Client: My target is an Lrp/AsnC family transcriptional regulator from a Candidatus Bathyarchaeota archaeon, possibly just one domain of it.

Target sequence: MNLKSGSEDEVCEALTEYPEVKEVAVIYGEYDALIKVKTENMKSLDTFIIEKLRSIPNIFLTATMLIAKQYK

Starting antibody Fv: VH: QVQLVESGGGVVQPGRSLRLSCAASGFTFSDYNMHWVRQAPGKGLEWVAIIYSDGEDKYYADSVKGRFTISRDNSKNTLHLQMNSLRAEDTAIYYCARLGYPFGSGGTLKYDAVWGQGTTVTVSS VL: QSVLTQPPSVSEAPRQRVTISCSGSSSNIGRGTVNWYQQFPGKAPKLLIYYSNNRASGVSDRFSGSKSGTSASLAISGLQSEDEAYYYCAAKDLSSNSVVFGGGTKLTVL

Predicted starting complex, target first:
Amino acid sequence: MNLKSGSEDEVCEALTEYPEVKEVAVIYGEYDALIKVKTENMKSLDTFIIEKLRSIPNIFLTATMLIAKQYK
Amino acid sequence: QVQLVESGGGVVQPGRSLRLSCAASGFTFSDYNMHWVRQAPGKGLEWVAIIYSDGEDKYYADSVKGRFTISRDNSKNTLHLQMNSLRAEDTAIYYCARLGYPFGSGGTLKYDAVWGQGTTVTVSS
Amino acid sequence: QSVLTQPPSVSEAPRQRVTISCSGSSSNIGRGTVNWYQQFPGKAPKLLIYYSNNRASGVSDRFSGSKSGTSASLAISGLQSEDEAYYYCAAKDLSSNSVVFGGGTKLTVL
Repeated sequence: MNLKSGSEDEVCEALTEYPEVKEVAVIYGEYDALIKVKTENMKSLDTFIIEKLRSIPNIFLTATMLIAKQYK
Repeated sequence: QVQLVESGGGVVQPGRSLRLSCAASGFTFSDYNMHWVRQAPGKGLEWVAIIYSDGEDKYYADSVKGRFTISRDNSKNTLHLQMNSLRAEDTAIYYCARLGYPFGSGGTLKYDAVWGQGTTVTVSS
Repeated sequence: QSVLTQPPSVSEAPRQRVTISCSGSSSNIGRGTVNWYQQFPGKAPKLLIYYSNNRASGVSDRFSGSKSGTSASLAISGLQSEDEAYYYCAAKDLSSNSVVFGGGTKLTVL
């Protein structure tokens, strides 16, 4: 996710309040923050993105990656 | 007219149990995480527990872990606190609170805090 | 034994400005935001400031909040007798998913 400069604490703290959000971190690099999301299926994921994630102001860009296989 | 109303307080002996309830109205209860916060006589606020909106994720203050259980019934708009193995230091006013992230805030991050009037728990021999 | 440290009391003359400090750590204030509550005796707390520097609805602009590093401050200008109350800072502790409060500050208007 790319965030408005200076809003990282309030955006990231708000994201910790969603039960679907399992991890939230501010990161270095091309993106400003990373979240790990767990939902029951793809429909639930789309609902979370559209209704919850996109309702948060100061998030300008998101990229979604699906975990195909987890080793650790 | 967002409202939280606590009940179930009383006077009990150490080692006994009590169950507190909180009735919520005026908002979509199932959208919000809910908290219990207590205040001992003449003391400050002490956070007790949180339950997330889905009723699954729960966290407790160290002082109550293993003795207290937070729960909710989203179909009845109620929050509960089961308090087992009560101690004298659990004597306090217990507040039901919505200290939650606002949903659907129209382009701004909104935070709102709603408190009940509290229910008094006294643990004494 | 509050996790956040506040002075036990502050006082100042009417129409003057007072600040109330709140000191925390990297696991709470340092990674998040600070809320401030006002509490009158026998009443439930009332939200004054959220996300460190935003006023809650209906709160006078005489109240302002700020945050720097692991510390926060509540400022009250134009002090009035009606401002006599207890003031609490609060933050989420992101290492334990808990909420932590300051010990509270009693404000006296001289």

How does the design sit?

Consultant: All structures and binding effects here are computed, and however plausible, none is measured. H: and L: mark the heavy and light chains, each numbered sequentially; unprefixed residues are the target's.

The Fv sits on an acidic helix and the loop after it. H:N33 hydrogen-bonds to E17's side chain and backbone, while L:K92 forms a salt bridge with E17 and a hydrogen bond with T16. H:Y52 bonds to the T16 backbone and lies against E17, Y18 and P19. In CDR-H3, H:Y101, H:F103 and H:L109 supply packing. L:T33 bonds to E13, L:Y51 rests on E10, and L:K67 pairs with D9. This design is our first reference.

Client: Could L:L94P cost the binder some of its grip?

Consultant: Yes, the predicted grip loosens. This CDR-L3 leucine rests against T16, whereas proline makes no lasting contact, probably for lack of reach. L:T33 gains packing on E13, but that does not compensate.

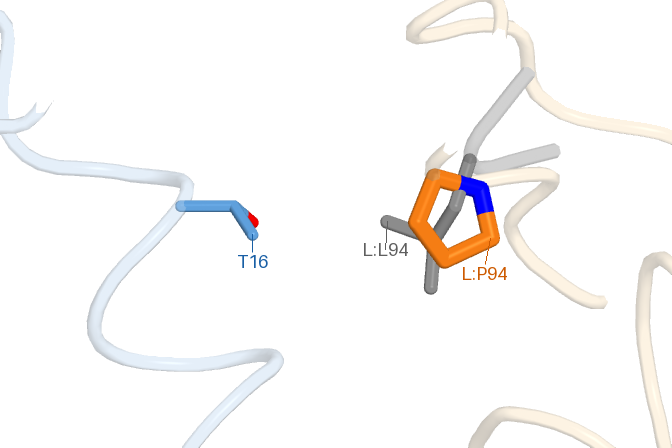
L:L94P beside T16, with the old side chain gray, the new one orange and target residues blue. In every panel, a dashed line is a polar contact in that particular model; the text goes by what most predictions agree on, which may be fewer bonds.

Client: Does L:L94F improve complementarity at the interface?

Consultant: Yes, predicted binding improves. Packing moves from T16 to E13, where the broad ring plausibly covers the glutamate's nonpolar stem. This becomes the reference.

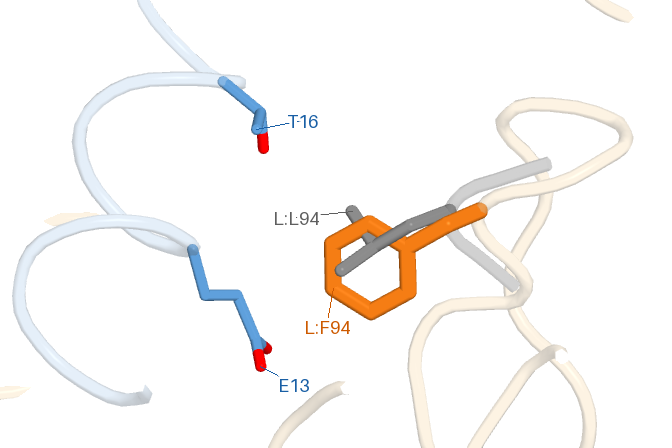
L:L94F with E13 and T16.

Client: Is H:D54A + H:L109F worse at binding than the reference?

Consultant: Yes, it is predicted to be far worse, with no reliable pose. In the reference, H:D54 touches P19 and H:L109 nestles among E10, V11 and P57. Phenylalanine may crowd that spot, but the two effects cannot be separated.

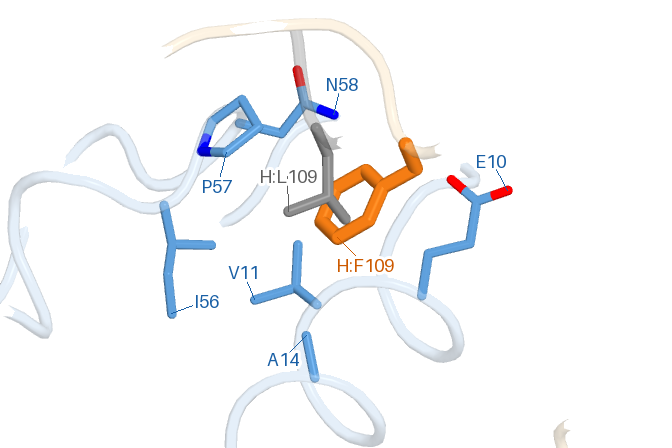
H:L109F with E10, V11, A14, I56, P57 and N58.

Client: Where does H:I50L + L:Y51R stand?

Consultant: Far behind the reference in the prediction. Arginine keeps the packing on E10 and adds a salt bridge, while H:L50 loses isoleucine's faint touch on E17. Elsewhere, a hydrogen bond from H:N33 to E17 disappears, as does packing on P19 and D9. The new charge pair apparently cannot offset those losses.

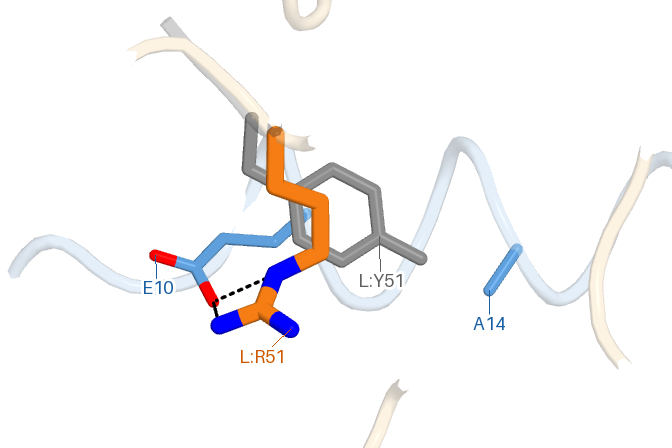
L:Y51R with E10 and A14.

Client: Could H:D54S + L:G32Y weaken the hold?

Consultant: Yes, the modelled hold weakens greatly, and no trustworthy pose emerges. L:G32, in CDR-L1, skims D9 and E13, so tyrosine may lack room. Changing the H:D54 contact with P19 could also be responsible.

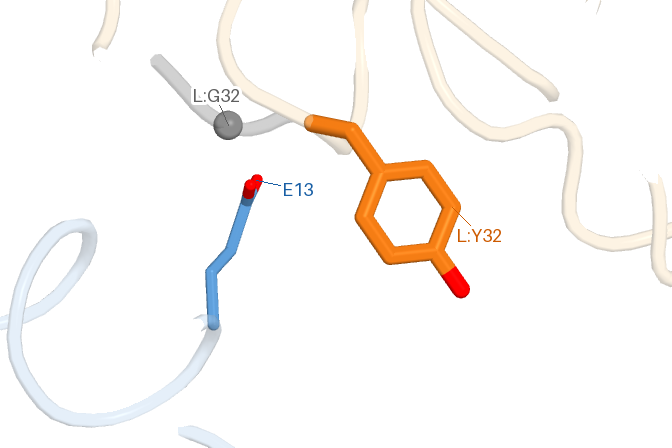
L:G32Y with E13.

Client: Does H:Y52D + L:Y51F improve the fit?

Consultant: No, computed binding worsens sharply, leaving no dependable pose. Aspartate replaces the CDR-H2 ring covering E17 to P19 with a negative charge near E17. That seems harsher than removing a hydroxyl beside E10, though neither mutation is isolated.

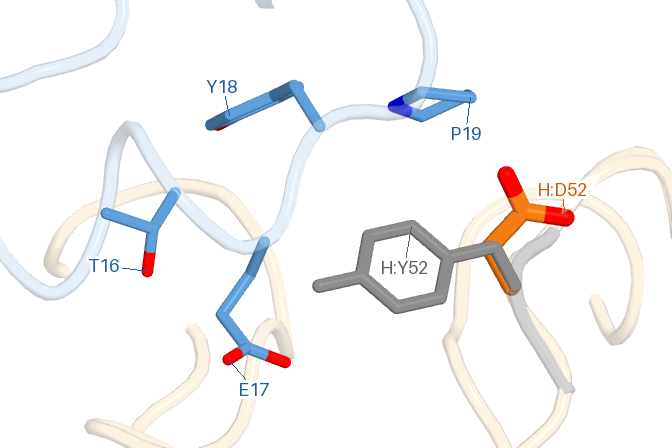
H:Y52D laid onto the earlier pose, with T16, E17, Y18 and P19.

Client: Is L:K92Y a worse binder than the reference?

Consultant: Yes, far worse by prediction, and it cannot be placed with confidence. The CDR-L3 lysine engages both T16 and E17. Tyrosine cannot form the salt bridge, and its rigid ring probably fits the space poorly.

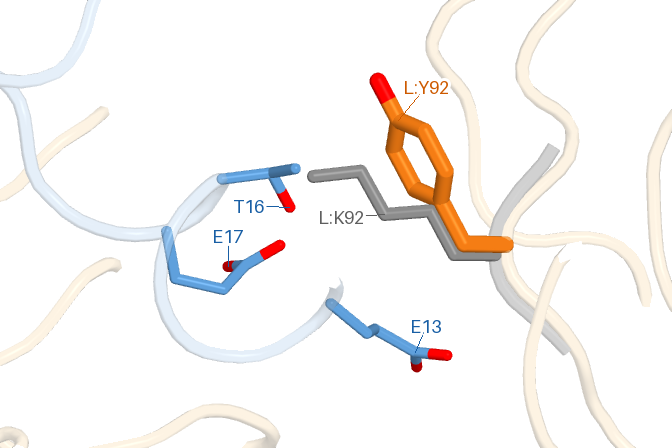
L:K92Y laid onto the earlier pose, with E13, T16 and E17.

Client: Where does H:G104P stand?

Consultant: About level with the reference in predicted binding. Glycine and proline both merely graze S55, and packing on A14 passes from H:Y101 to H:P102. CDR-H3 seems to absorb the stiffening. The reference stays.

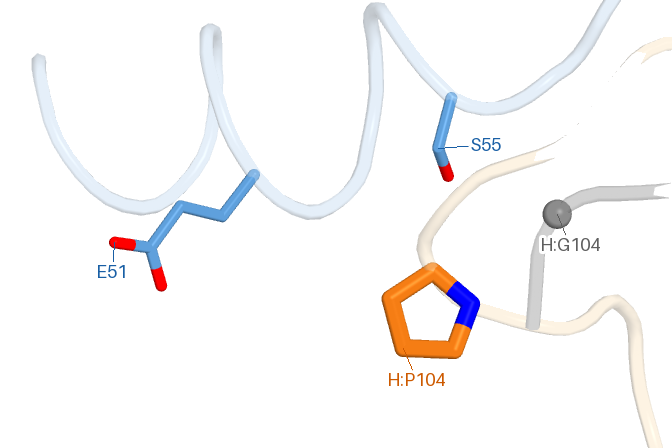
H:G104P with E51 and S55, the old binder laid onto the new pose.

Client: Could H:N33D cost some grip?

Consultant: Yes, the expected grip loosens drastically, with no credible pose. This CDR-H1 asparagine bonds to both the backbone and side chain of E17. Aspartate is similar in size, but lacks the amide hydrogen-bond donor and likely repels the glutamate.

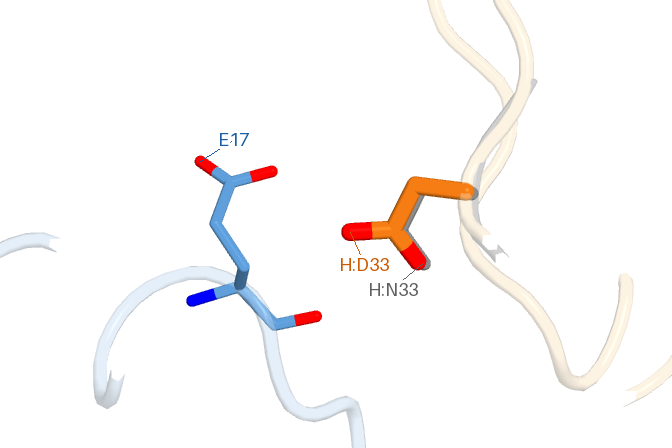
H:N33D laid onto the earlier pose, with E17.

Client: Does H:L109P + L:K92R improve complementarity?

Consultant: No, predicted binding is much worse, and the pose is unresolved. Proline could disrupt the packing on E10, V11 and P57, while arginine retains the charge but may not reproduce lysine's geometry at T16 and E17. Either could be at fault.

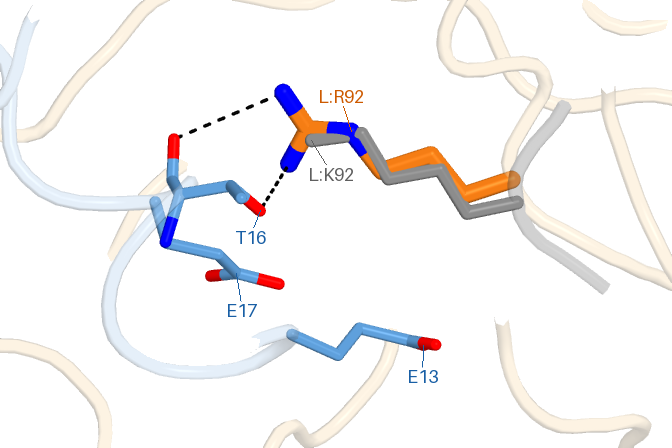
L:K92R with E13, T16 and E17.

Client: Is H:Y101N + H:F103L worse than the reference?

Consultant: No, it is predicted to be better. In the current reference, H:Y101 packs against A14 and I56 and bonds to the S55 backbone, while H:F103 has no consistent contact. Afterwards, H:N101 only brushes A14, but H:L103 packs against E17 and Y18 and bonds through its backbone to K52. H:L109 also gains I56 and N58. The smaller side chains may let CDR-H3 settle more closely, though the credit belongs to the pair. Both join L:L94F in the new reference.

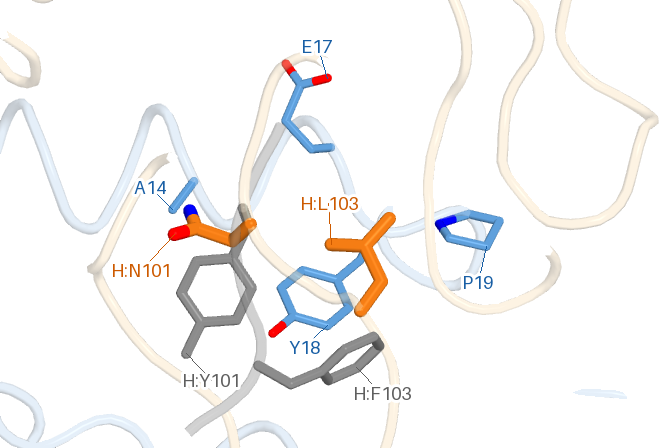
H:Y101N + H:F103L with A14, E17, Y18 and P19, the old binder laid onto the new pose.

Client: Where does H:Y52R + H:N101W stand?

Consultant: Behind the reference, as modelled. Arginine bonds to the T16 and E17 backbones and forms a salt bridge with E17, and tryptophan packs against A14 and E17. However, tyrosine's coverage of Y18 and P19 is gone, which may outweigh those gains.

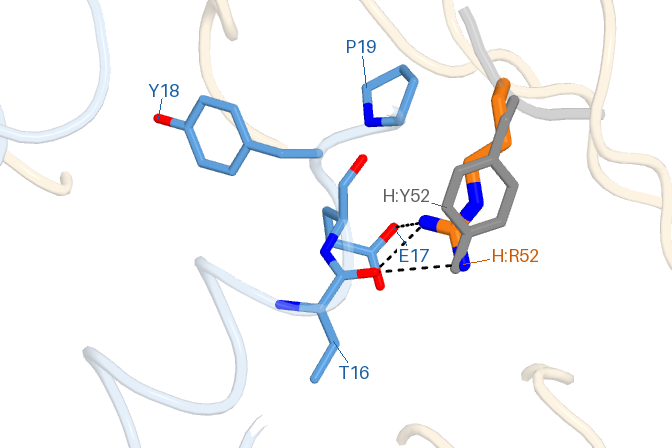
H:Y52R with T16, E17, Y18 and P19.

Client: Could H:N33R + H:S105N loosen the grip?

Consultant: Yes, the predicted grip is far looser. A salt bridge replaces the hydrogen bonds from H:N33 to E17, and H:N105 just grazes S55 where serine bonds to E51. The pose shifts, H:Y52 loses T16, E17 and Y18, and H:D57 approaches the like-charged E20. Arginine may be too long here, although it is not tested alone.

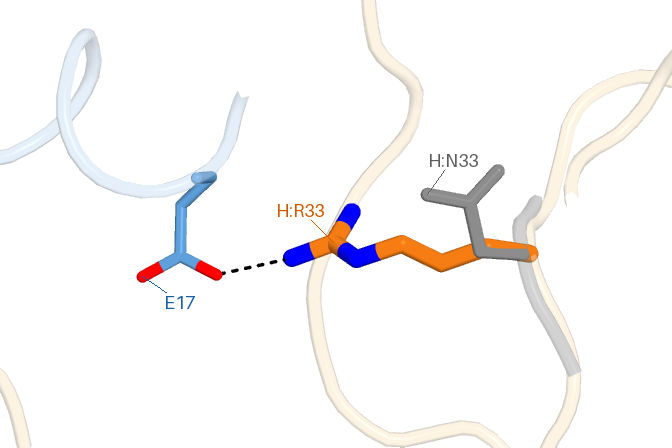
H:N33R with E17, the old binder laid onto the new pose.

Client: Does H:S53F improve the fit?

Consultant: No, computed binding worsens greatly. Serine lightly touches P19, and phenylalanine finds no stable partner. The binder shifts, breaking the bonds from H:N33 to E17 and from H:Y52 to T16, and bringing H:D57 near E20. The added bulk may disturb how CDR-H2 sits.

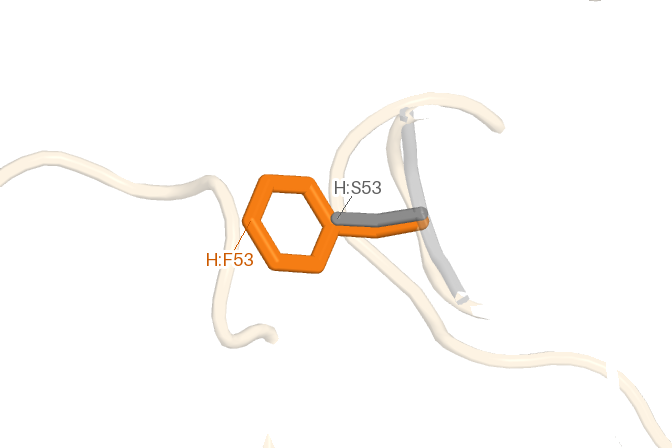
H:S53F, the old binder laid onto the new pose, with no target residue close enough to draw.

Client: Is H:G106Q worse than the reference?

Consultant: No, they are predicted to be comparable. Glycine's backbone bond to the E51 backbone is lost and glutamine adds no steady contact, suggesting that this bond contributes little. The reference stays.

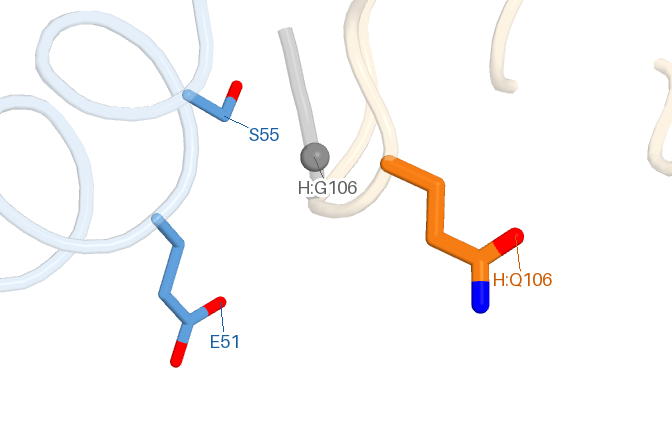
H:G106Q with E51 and S55.

Client: Where does L:Y51N stand?

Consultant: Far behind the reference in the prediction. The CDR-L2 tyrosine lies on E10, whereas asparagine touches E13 in a shifted pose, and H:L109 loses V11, I56 and N58. The ring probably helps seat both chains on the helix.

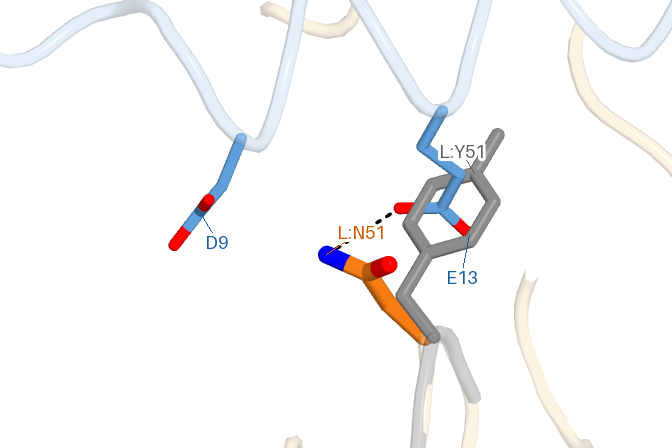
L:Y51N with D9 and E13, the old binder laid onto the new pose.

Client: Could H:S105Y cost some grip?

Consultant: No, the modelled grip stays about the same. Packing against E51 replaces a hydrogen bond to it, and H:L109 loses N58. The trade looks even, so the reference stays.

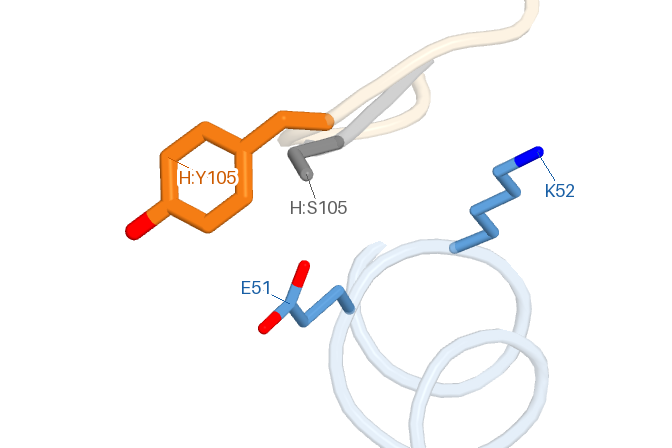
H:S105Y with E51 and K52.

Client: Does H:L103Y + H:S105Y improve complementarity?

Consultant: No, predicted binding worsens. Neither tyrosine holds a contact, so the links to E17, Y18, K52 and E51 go, and H:L109 loses N58. Since H:S105Y alone is about neutral, H:L103Y is the likely cause, at least in this combination.

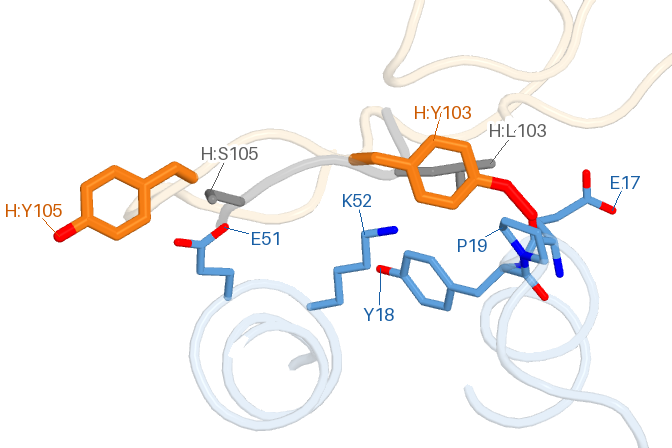
H:L103Y + H:S105Y with E17, Y18, P19, E51 and K52.

Client: Which design is best overall?

Consultant: The one carrying L:L94F + H:Y101N + H:F103L. It is predicted to bind better than the start, with moderate confidence in the modelled interface.

Final sequence: VH: QVQLVESGGGVVQPGRSLRLSCAASGFTFSDYNMHWVRQAPGKGLEWVAIIYSDGEDKYYADSVKGRFTISRDNSKNTLHLQMNSLRAEDTAIYYCARLGNPLGSGGTLKYDAVWGQGTTVTVSS VL: QSVLTQPPSVSEAPRQRVTISCSGSSSNIGRGTVNWYQQFPGKAPKLLIYYSNNRASGVSDRFSGSKSGTSASLAISGLQSEDEAYYYCAAKDFSSNSVVFGGGTKLTVL

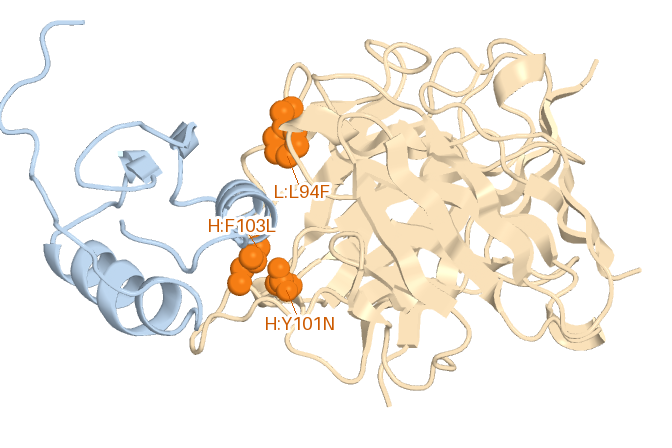
The whole final complex, with the target pale blue, the binder pale orange and side chains that differ from the start as orange spheres.

Client: What does this target want from a binder?

Consultant: The predictions favor precise polar partners for E17: a neutral amide at H:33 and lysine at L:92. Around them, they favor aromatic packing, with tyrosine at H:52 over E17 to P19, tyrosine at L:51 on E10 and phenylalanine at L:94 on E13. The best model also retains L:T33 on E13 and L:K67 on D9, both untested.

In CDR-H3, they favor leucine at H:103, paired with asparagine at H:101, and keeping leucine at H:109 against V11 and I56. H:104 to H:106 tolerate the single mutations tried, without gain.

They argue against a negative charge facing E17, bulk at H:53 and proline at L:94. Acidic as this surface is, no variant introducing arginine is predicted to bind better, even with a new salt bridge, though each carries a second mutation. Preserving the existing hydrogen bonds and packing appears to matter more than adding charge.